Side-chain choices for a nanobody against ubiquitin-related modifier 1

This site on ubiquitin-related modifier 1 mixes helices with proline-rich loops, and sets nonpolar side chains among polar and charged ones. A binder has to cover the greasy patches while leaving nearby polar groups either a hydrogen-bond partner or access to water.

The target sequence is: MAEDDGQETVRTTESISEGQDLIDLKVEFGGGLETLFSNQNSLKIQLPKPHTIRHLVSLLSPQVRPQKSMSLFCSPGPEWDVKPGILPLVNDEDWELLEPSGMHALLKHGDNVMFISTLHGG

The starting binder, a nanobody (VHH), is: EVQLVESGGGLVQPGGSLTLSCAASGFSVSEYEMAWYRQAPGKKRELVAGITIFGVTYYMDSVKGRFTISRDNAKNSVYLQMNSLRAEDTAVYYCAAADLGPDGKIYWGQGTLVTVSS

Co-folded model of the target and the binder:
Amino acid sequence: MAEDDGQETVRTTESISEGQDLIDLKVEFGGGLETLFSNQNSLKIQLPKPHTIRHLVSLLSPQVRPQKSMSLFCSPGPEWDVKPGILPLVNDEDWELLEPSGMHALLKHGDNVMFISTLHGG
Amino acid sequence: EVQLVESGGGLVQPGGSLTLSCAASGFSVSEYEMAWYRQAPGKKRELVAGITIFGVTYYMDSVKGRFTISRDNAKNSVYLQMNSLRAEDTAVYYCAAADLGPDGKIYWGQGTLVTVSS
């Protein structure tokens, strides 16, 4: 797919980047959120440490289109809190049921993270 | 031990410029989200600008176009270039390092005072 805006350089995953542990994630969007990500219903993401949902949100935020609509997805950094009405699921499990829960939840290689909006942005 | 030391504050006239510096020790600025906050007397501390570990910058609306955050990994430092300063920019400016890990800690410097006055 020519729309890959992620890893242009294979060397990032092969390079000697001290302290960098990249994990591969599948990120999915539902409930209309996909419209903020150019109507892509899934993305492949490589996430360096720390492997939290908060860090994932920080990486996704610059990919929102148009950029002024980022406020429909999350608060600005360094908080990067998802907006009320957005429910993250990690491997189909509600993020609030994880330990640590919520924005602090830890992700592992191969995880599927889905963000579902229950609210329709304007 | 994490330490952040700000410098470069001072007295400047409206319309003037200053560059704030933040020297970090005990960690690499490339591994943390770095930000500048400010606190005016009697006001809540507020975010001014930030830069992600990927180099993406963000700014509060009132400083956008006037301030520029940057990071120099070789000097382990973060900077805030402040142009077109206004009286409302008078505050103590703090460098912060945000750990986006499970603990969610923010590490703070001691601050540097910027006074914008005729």
């Amino acid at each position: 797919m020519a729309e890959d805006d992620g890893q242009e350089t294979v060397r990032t995953t092969e390079s000697i980047s001290e302290g960098q542990d990249l994990i591969d994630l599948k990120v999915e969007f539902g409930g209309g959120l996909e419209t903020l990500f150019s109507n892509q219903n899934s993305l492949k993401i490589q996430l360096p440490k720390p492997h939290t949902i908060r860090h994932l949100v920080s990486l996704l935020s610059p990919q929102v289109r148009p950029q002024k609509s980022m406020s429909l997805f999350c608060s600005p950094g360094p908080e990067w809190d998802v907006k009320p009405g957005i429910l993250p699921l990690v491997n189909d499990e509600d993020w609030e049921l994880l330990e640590p829960s919520g924005m602090h939840a830890l992700l592992k290689h191969g995880d599927n993270v889905m963000f579902i909006s229950t609210l329709h942005g304007g | 031990e994490v330490q952040l030391v700000e410098s470069g504050g001072g007295l400047v006239q409206p319309g003037g410029s200053l560059t704030l510096s933040c020297a970090a020790s005990g960690f690499s600025v490339s591994e943390y989200e770095m930000a500048w906050y400010r606190q005016a007397p009697g006001k809540k501390r507020e975010l001014v600008a930030g830069i992600t570990i990927f180099g993406v910058t963000y700014y509060m609306d009132s400083v956008k176009g006037r301030f520029t955050i940057s990071r120099d990994n070789a000097k382990n430092s973060v900077y805030l270039q402040m142009n077109s300063l206004r009286a409302e920019d008078t505050a103590v400016y703090y460098c912060a390092a945000a750990d986006l890990g499970p603990d969610g800690k923010i590490y703070w410097g001691q601050g540097t005072l910027v006074t914008v006055s005729s």

All structures and binding changes here come from computer prediction, and none is measured in the lab. Numbering runs sequentially along each chain and follows no antibody scheme. Replacements are always in the binder, whose binding loops are CDR1, CDR2 and CDR3, and target residues are marked as such. The starting design is the first running best.

1. Q: In CDR1, E33 lies against target P78 and W80 and hydrogen-bonds to W80, while the binder's T52 in CDR2 grazes that tryptophan. Could E33→D with T52→A cost the binder some of its grip? A: No, the predicted grip stays about as before, and the pair is not carried forward. D33 keeps the hydrogen bond but loses the packing, and A52 has no steady contact. The shorter carboxylate seems sufficient for the polar job.

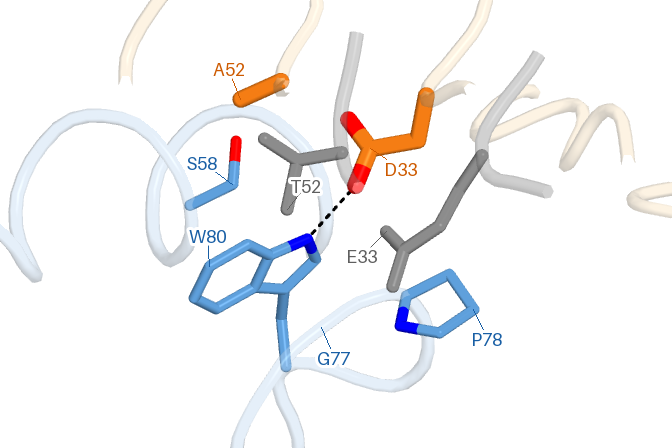
E33→D and T52→A near target P78 and W80, with old side chains gray, new ones orange and target residues blue. Each close-up shows one of several predicted models, with close polar atoms joined by dashes; a bond that most other predictions lack is treated as absent in the text.

2. Q: V56 in CDR2 rests on target P62. L100 in CDR3 meets target R54, H55 and W80, and its backbone hydrogen-bonds to target T52. Do V56→A and L100→V impair binding? A: Yes, predicted binding is severely impaired. The variant cannot be placed reliably, so its contacts are unknown. Both replacements trim nonpolar side chains and may leave gaps, but neither can be blamed alone.

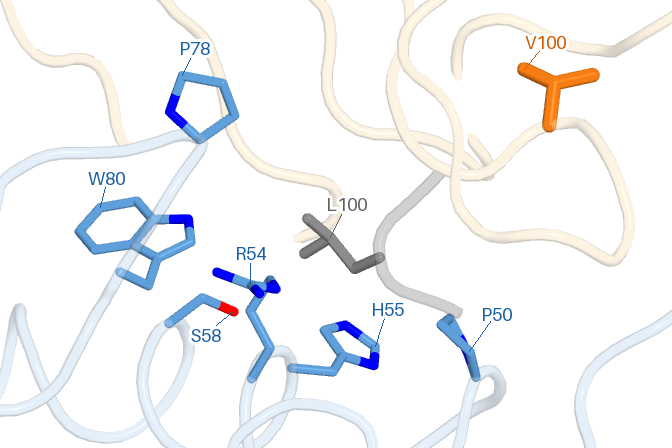
L100→V, laid onto the earlier pose, beside target R54, H55 and W80.

3. Q: Y58 in CDR2 covers target G77 and W80. P102 in CDR3 sits against target T52 and L106, with a backbone hydrogen bond to target H104. State whether Y58→Q with P102→Q is favourable or unfavourable for binding. A: Strongly unfavourable, by prediction. No dependable binding arrangement emerges. Flexible, polar glutamines are probably poor substitutes for an aromatic face and a ring that restrains the backbone.

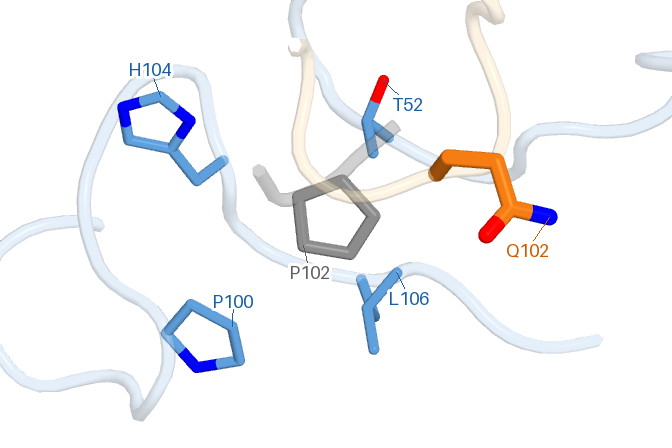
P102→Q, overlaid on the earlier pose, near target T52, H104 and L106.

4. Q: E31 in CDR1 has no steady contact, Y58 and L100 both touch target W80, and P102 touches target L106. Are E31→Y, Y58→S, L100→Q and P102→L a good or bad idea for binding? A: A bad idea; predicted binding drops sharply. The binder's position becomes uncertain. Three packing residues change at once, so the loss may be spread among them.

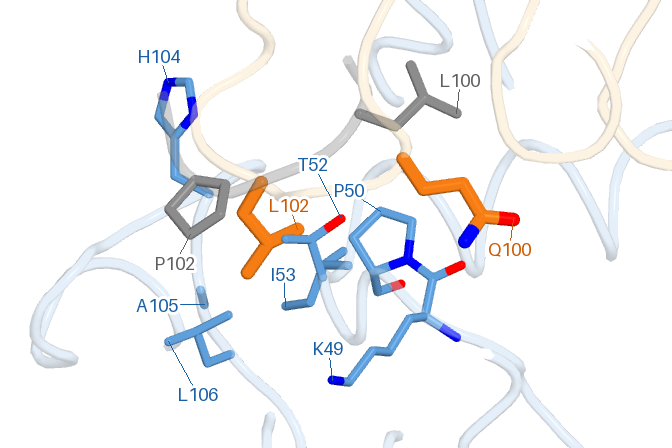
L100→Q and P102→L on the earlier pose, with target T52, H104 and L106.

5. Q: E33 hydrogen-bonds to target W80, and I106 in CDR3 only brushes target P78. Is the variant with E33→Y and I106→M worse at binding than the running best? A: Yes, it is predicted to be far worse. No trustworthy complex results. A bulky phenol may not fit where the carboxylate sits, although a contribution from the methionine cannot be excluded.

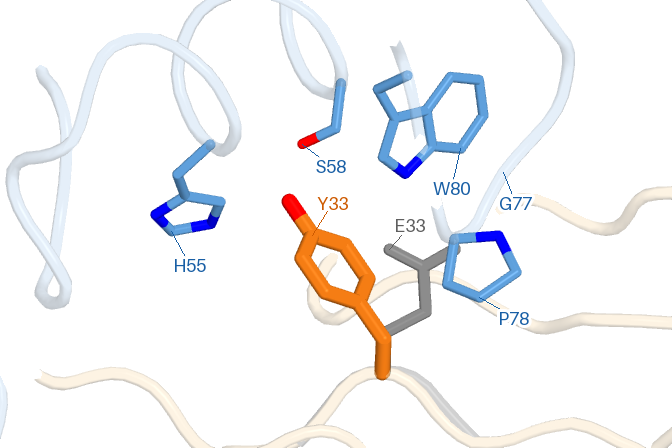
E33→Y on the earlier pose, beside target P78 and W80.

6. Q: F54 in CDR2 nestles against target P48 and L59, and Y58 against target G77 and W80. Is binding gained or reduced with F54→I and Y58→N? A: Greatly reduced, in the prediction. The docking is too uncertain to assign contacts. Isoleucine remains hydrophobic, but neither new residue has a flat ring, so CDR2 plausibly loses much of its packing surface.

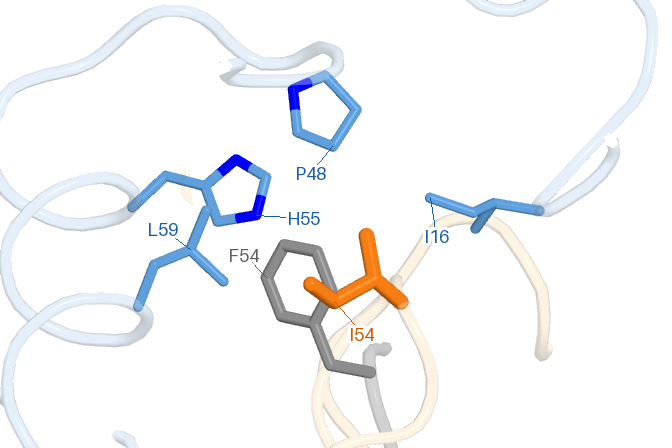
F54→I with target P48, H55 and L59.

7. Q: E33 hydrogen-bonds to target W80, I53 in CDR2 leans on target H55, F54 meets target P48 and L59, and I106 skims target P78. Could E33→I, I53→D, F54→D and I106→R loosen the binder's grip? A: Yes, the predicted grip loosens greatly. The binder finds no clear placement. Isoleucine cannot supply the side-chain hydrogen bond, and stripping water from two aspartates at a largely nonpolar patch is probably costly.

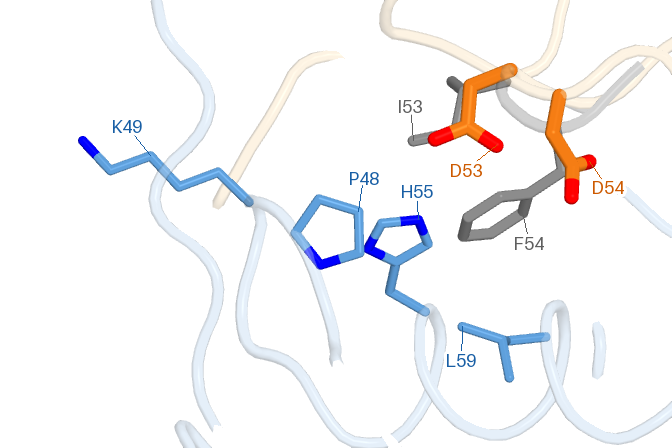
F54→D and I53→D, laid onto the earlier pose, near target P48, H55 and L59.

8. Q: E33 and L100 both contact target W80, F54 touches target L59, and P102 touches target L106. Do E33→V, F54→M, L100→T and P102→T impair binding? A: Yes, computed binding is badly impaired. New contacts cannot be read with confidence. Valine and threonine are short and branch near the backbone, so they may fail to reach the tryptophan, though no single cause is isolated.

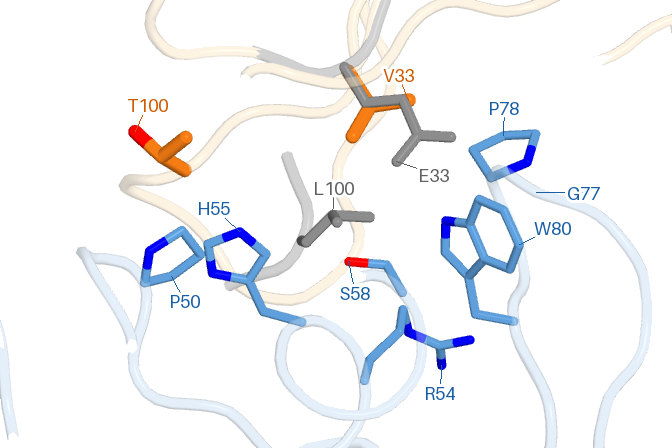
L100→T and E33→V on the earlier pose, with target H55, P78 and W80.

9. Q: Y58 lies over target G77 and W80, and P102 over target T52 and L106. State whether Y58→A with P102→Y is favourable or unfavourable. A: Unfavourable, with a large predicted loss. The binding geometry is unresolved. Alanine may leave a hollow at one patch, while tyrosine may crowd the other or alter the loop's shape.

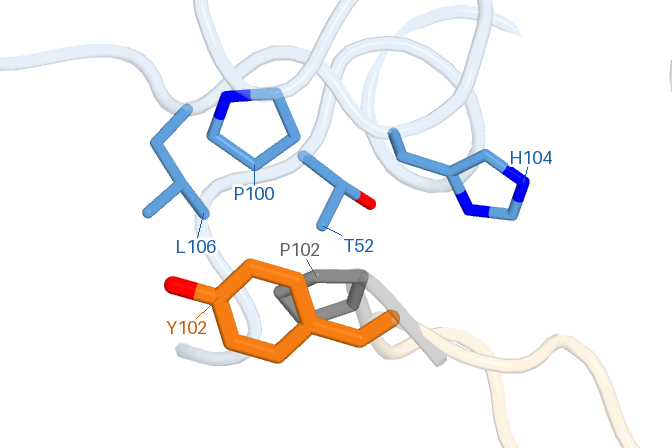
P102→Y beside target T52, H104 and L106.

10. Q: E31 lacks a steady partner, F54 meets target P48 and L59, Y58 meets target G77 and W80, and I106 grazes target P78. Are E31→D, F54→P, Y58→S and I106→Q a good or bad idea? A: A bad idea; expected binding falls steeply. No convincing arrangement appears. Losing both CDR2 aromatics is a likely cause, and proline could also distort that loop.

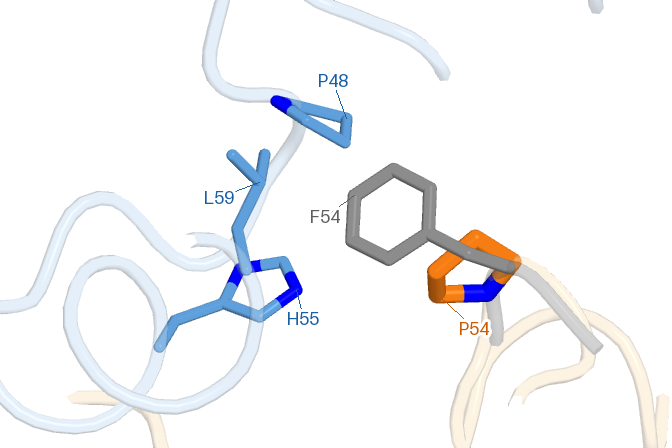
F54→P, overlaid on the earlier pose, near target P48, H55 and L59.

11. Q: E33 hydrogen-bonds to target W80. In CDR3, L100 contacts target R54, H55 and W80, G101 brushes target P50, T52 and H104, and P102 meets target L106. Is the variant with E33→Q, L100→R, G101→Y and P102→A worse than the running best? A: Yes, its modelled binding is much worse. Its placement is unreliable. Arginine may be repelled by target R54, and replacing a glycine-proline pair may reshape the loop.

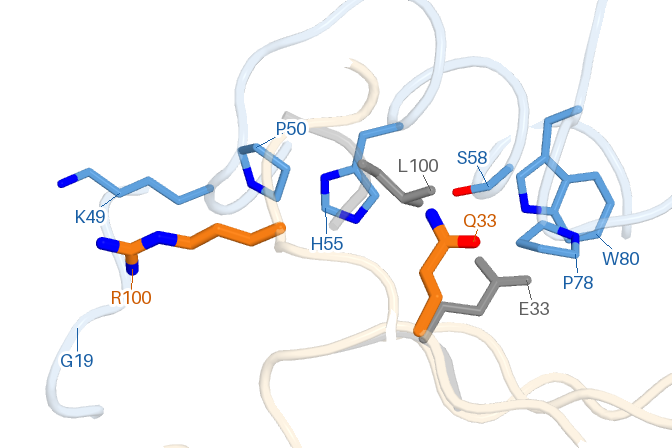
L100→R and E33→Q on the earlier pose, with target H55, P78 and W80.

12. Q: V56 rests on target P62, and I106 makes only glancing contact with target P78. Is binding gained or reduced with V56→F and I106→T? A: Gained, by a large predicted margin, and both replacements enter the running best. F56 keeps target P62 and also reaches target M70 and W80, while T106 has no steady contact. The larger ring probably helps by bridging these nonpolar side chains, although it is not tested alone. In this design, F54 lies against target S58, L59 and P62.

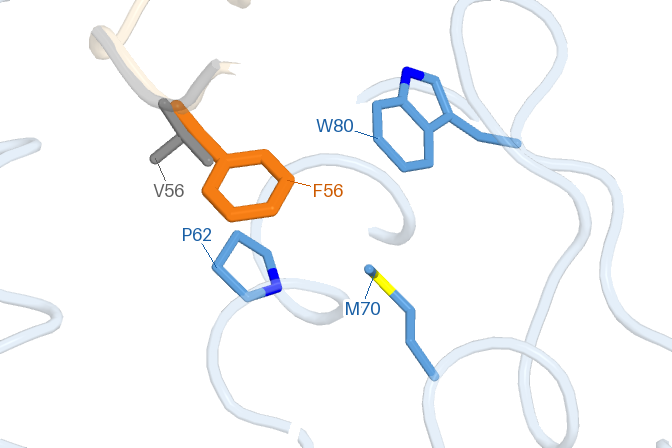
V56→F with target P62, M70 and W80.

13. Q: E33 hydrogen-bonds to target W80, which the binder's T52 grazes. F54 covers target S58, L59 and P62, and F56 spans target P62, M70 and W80. Could E33→Q, T52→V, F54→L and F56→W cost some grip? A: Yes, much of the predicted grip is lost. No reliable complex emerges. Positions 54 and 56 stay hydrophobic, so shape may matter there, though the lost charge at 33 could also contribute.

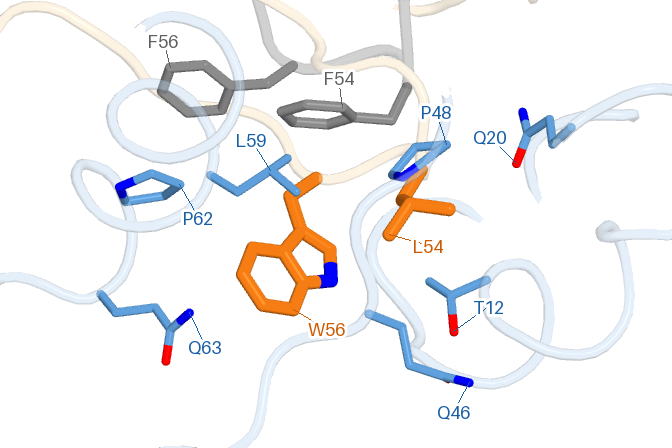
F54→L and F56→W near target P48, L59 and P62.

14. Q: E33 contacts target P78 and W80, F54 sits on target L59 and P62, G101 skims target H104, and the P102 backbone hydrogen-bonds to that histidine. Do E33→F, F54→G, G101→Y and P102→N impair binding? A: Yes, heavily, according to the prediction. The interface is left undefined. Deleting the side chain at 54, removing a hydrogen-bonding group and changing the CDR3 backbone's preferences could each be costly.

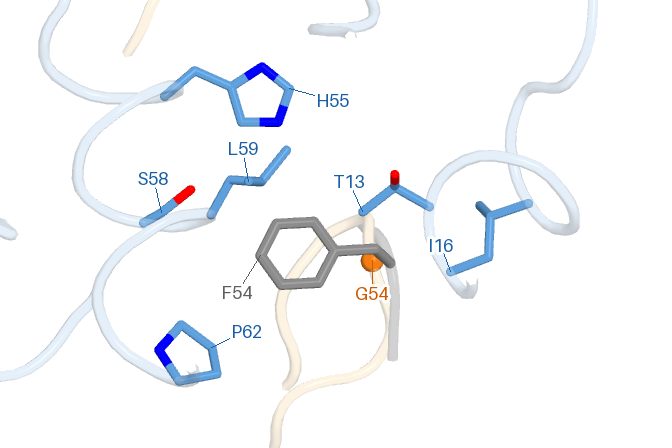
F54→G, laid onto the earlier pose, beside target S58, L59 and P62.

15. Q: E31 has no steady contact, E33 hydrogen-bonds to target W80, I53 lightly touches target I16, K49, P50 and H55, and F56 meets target P62, M70 and W80. State whether E31→G, E33→D, I53→F and F56→N are favourable or unfavourable together. A: Very unfavourable for predicted binding. The binder has no well-defined position. Since D33 is tolerated in trial 1, suspicion falls more on the small, polar N56 or the bulkier F53.

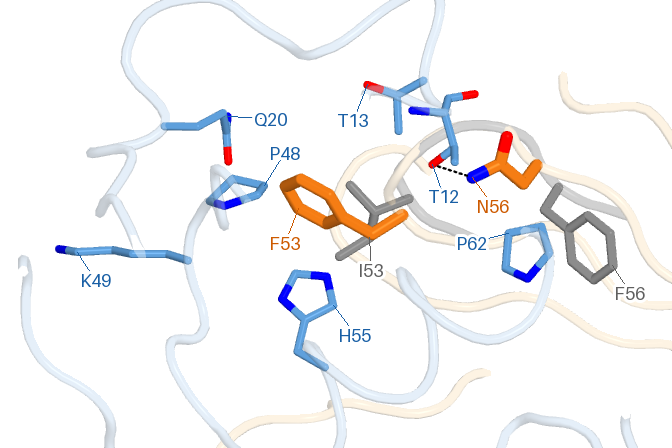
F56→N and I53→F with target K49, H55 and P62.

16. Q: F54 lies on target S58, L59 and P62, and Y58 on target G77 and W80. F54→Y with Y58→F adds one hydroxyl and removes another: good or bad idea? A: A bad idea; predicted binding drops a long way. The binder shifts, with Y54 touching target P48, H55 and L59 and hydrogen-bonding to H55. F58 keeps target G77 and W80, and the binder's framework L47 gains contact with target P76. These contacts do not readily explain the loss, though the shifted arrangement may fit less well overall.

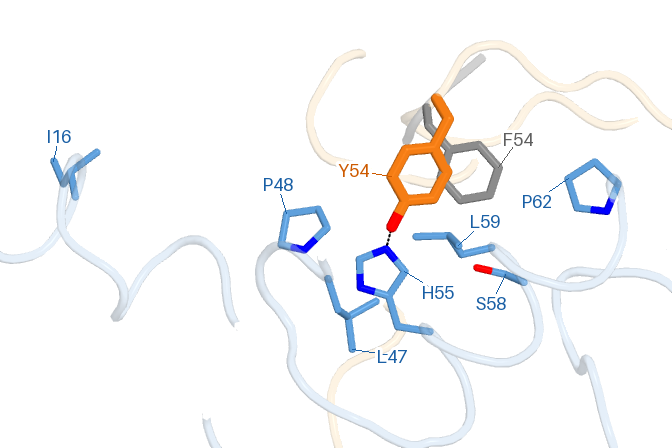
F54→Y among target P48, H55, L59 and P62.

17. Q: Y32 in CDR1 and D103 in CDR3 have no steady contacts. E33 touches target P78 and W80 and hydrogen-bonds to W80, which the binder's T52 brushes. Is the variant with Y32→M, E33→D, T52→A and D103→S worse than the running best? A: No, it is predicted to bind better, and all four replacements are kept. D33 retains the hydrogen bond and the contact with target P78, while M32, A52 and S103 have no steady partners. The contacts leave the gain unexplained. The replacements at 33 and 52 look neutral in trial 1, so indirect effects of M32 or S103, or the changed background, may be responsible.

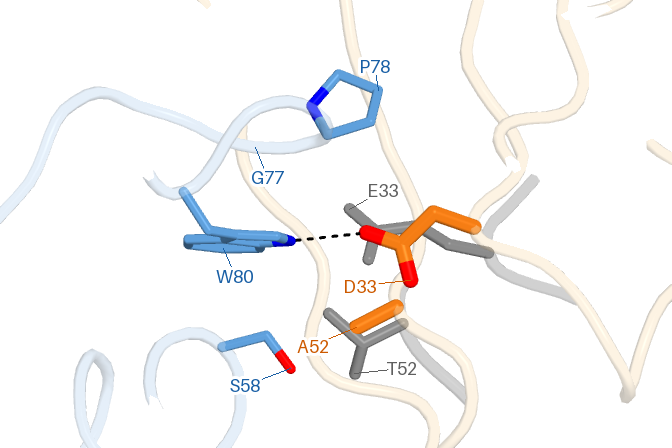
E33→D and T52→A beside target G77, P78 and W80.

The best design overall comes from trial 17 and is predicted to bind far better than the start, with a confidently modelled interface. It carries Y32→M, E33→D, T52→A, V56→F, D103→S and I106→T.

Its sequence is: EVQLVESGGGLVQPGGSLTLSCAASGFSVSEMDMAWYRQAPGKKRELVAGIAIFGFTYYMDSVKGRFTISRDNAKNSVYLQMNSLRAEDTAVYYCAAADLGPSGKTYWGQGTLVTVSS

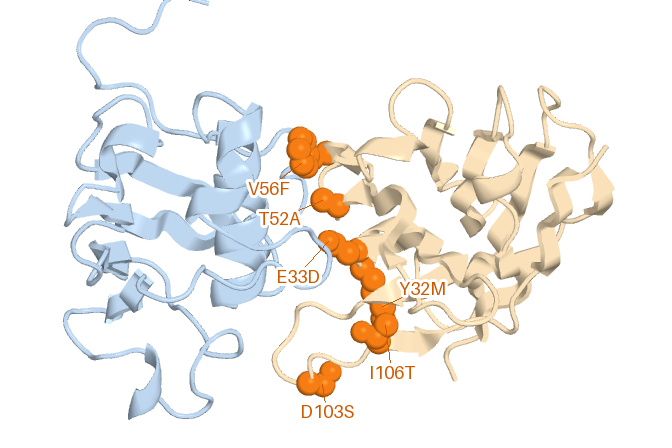
The whole final complex, with the target pale blue, the binder pale orange and side chains that differ from the start as orange spheres.

The predictions favour a binder that surrounds target W80 with an acidic hydrogen-bond partner at position 33, either aspartate or glutamate, and with packing from F56, Y58 and L100. Along the target's helical surface, they favour nonpolar side chains: I53 against target H55, F54 against target L59 and P62, and phenylalanine at 56 reaching target M70. In CDR3, A98 meets target P78, while L100 and P102 combine packing with backbone hydrogen bonds to target T52 and H104.

The predictions disfavour variants that shrink these packing residues, make them polar or charged, replace P102, or remove the acid at 33. Even exchanging phenylalanine and tyrosine between 54 and 58 fares badly, despite a new hydrogen bond. Because every trial combines replacements, the preference at any one position remains an inference.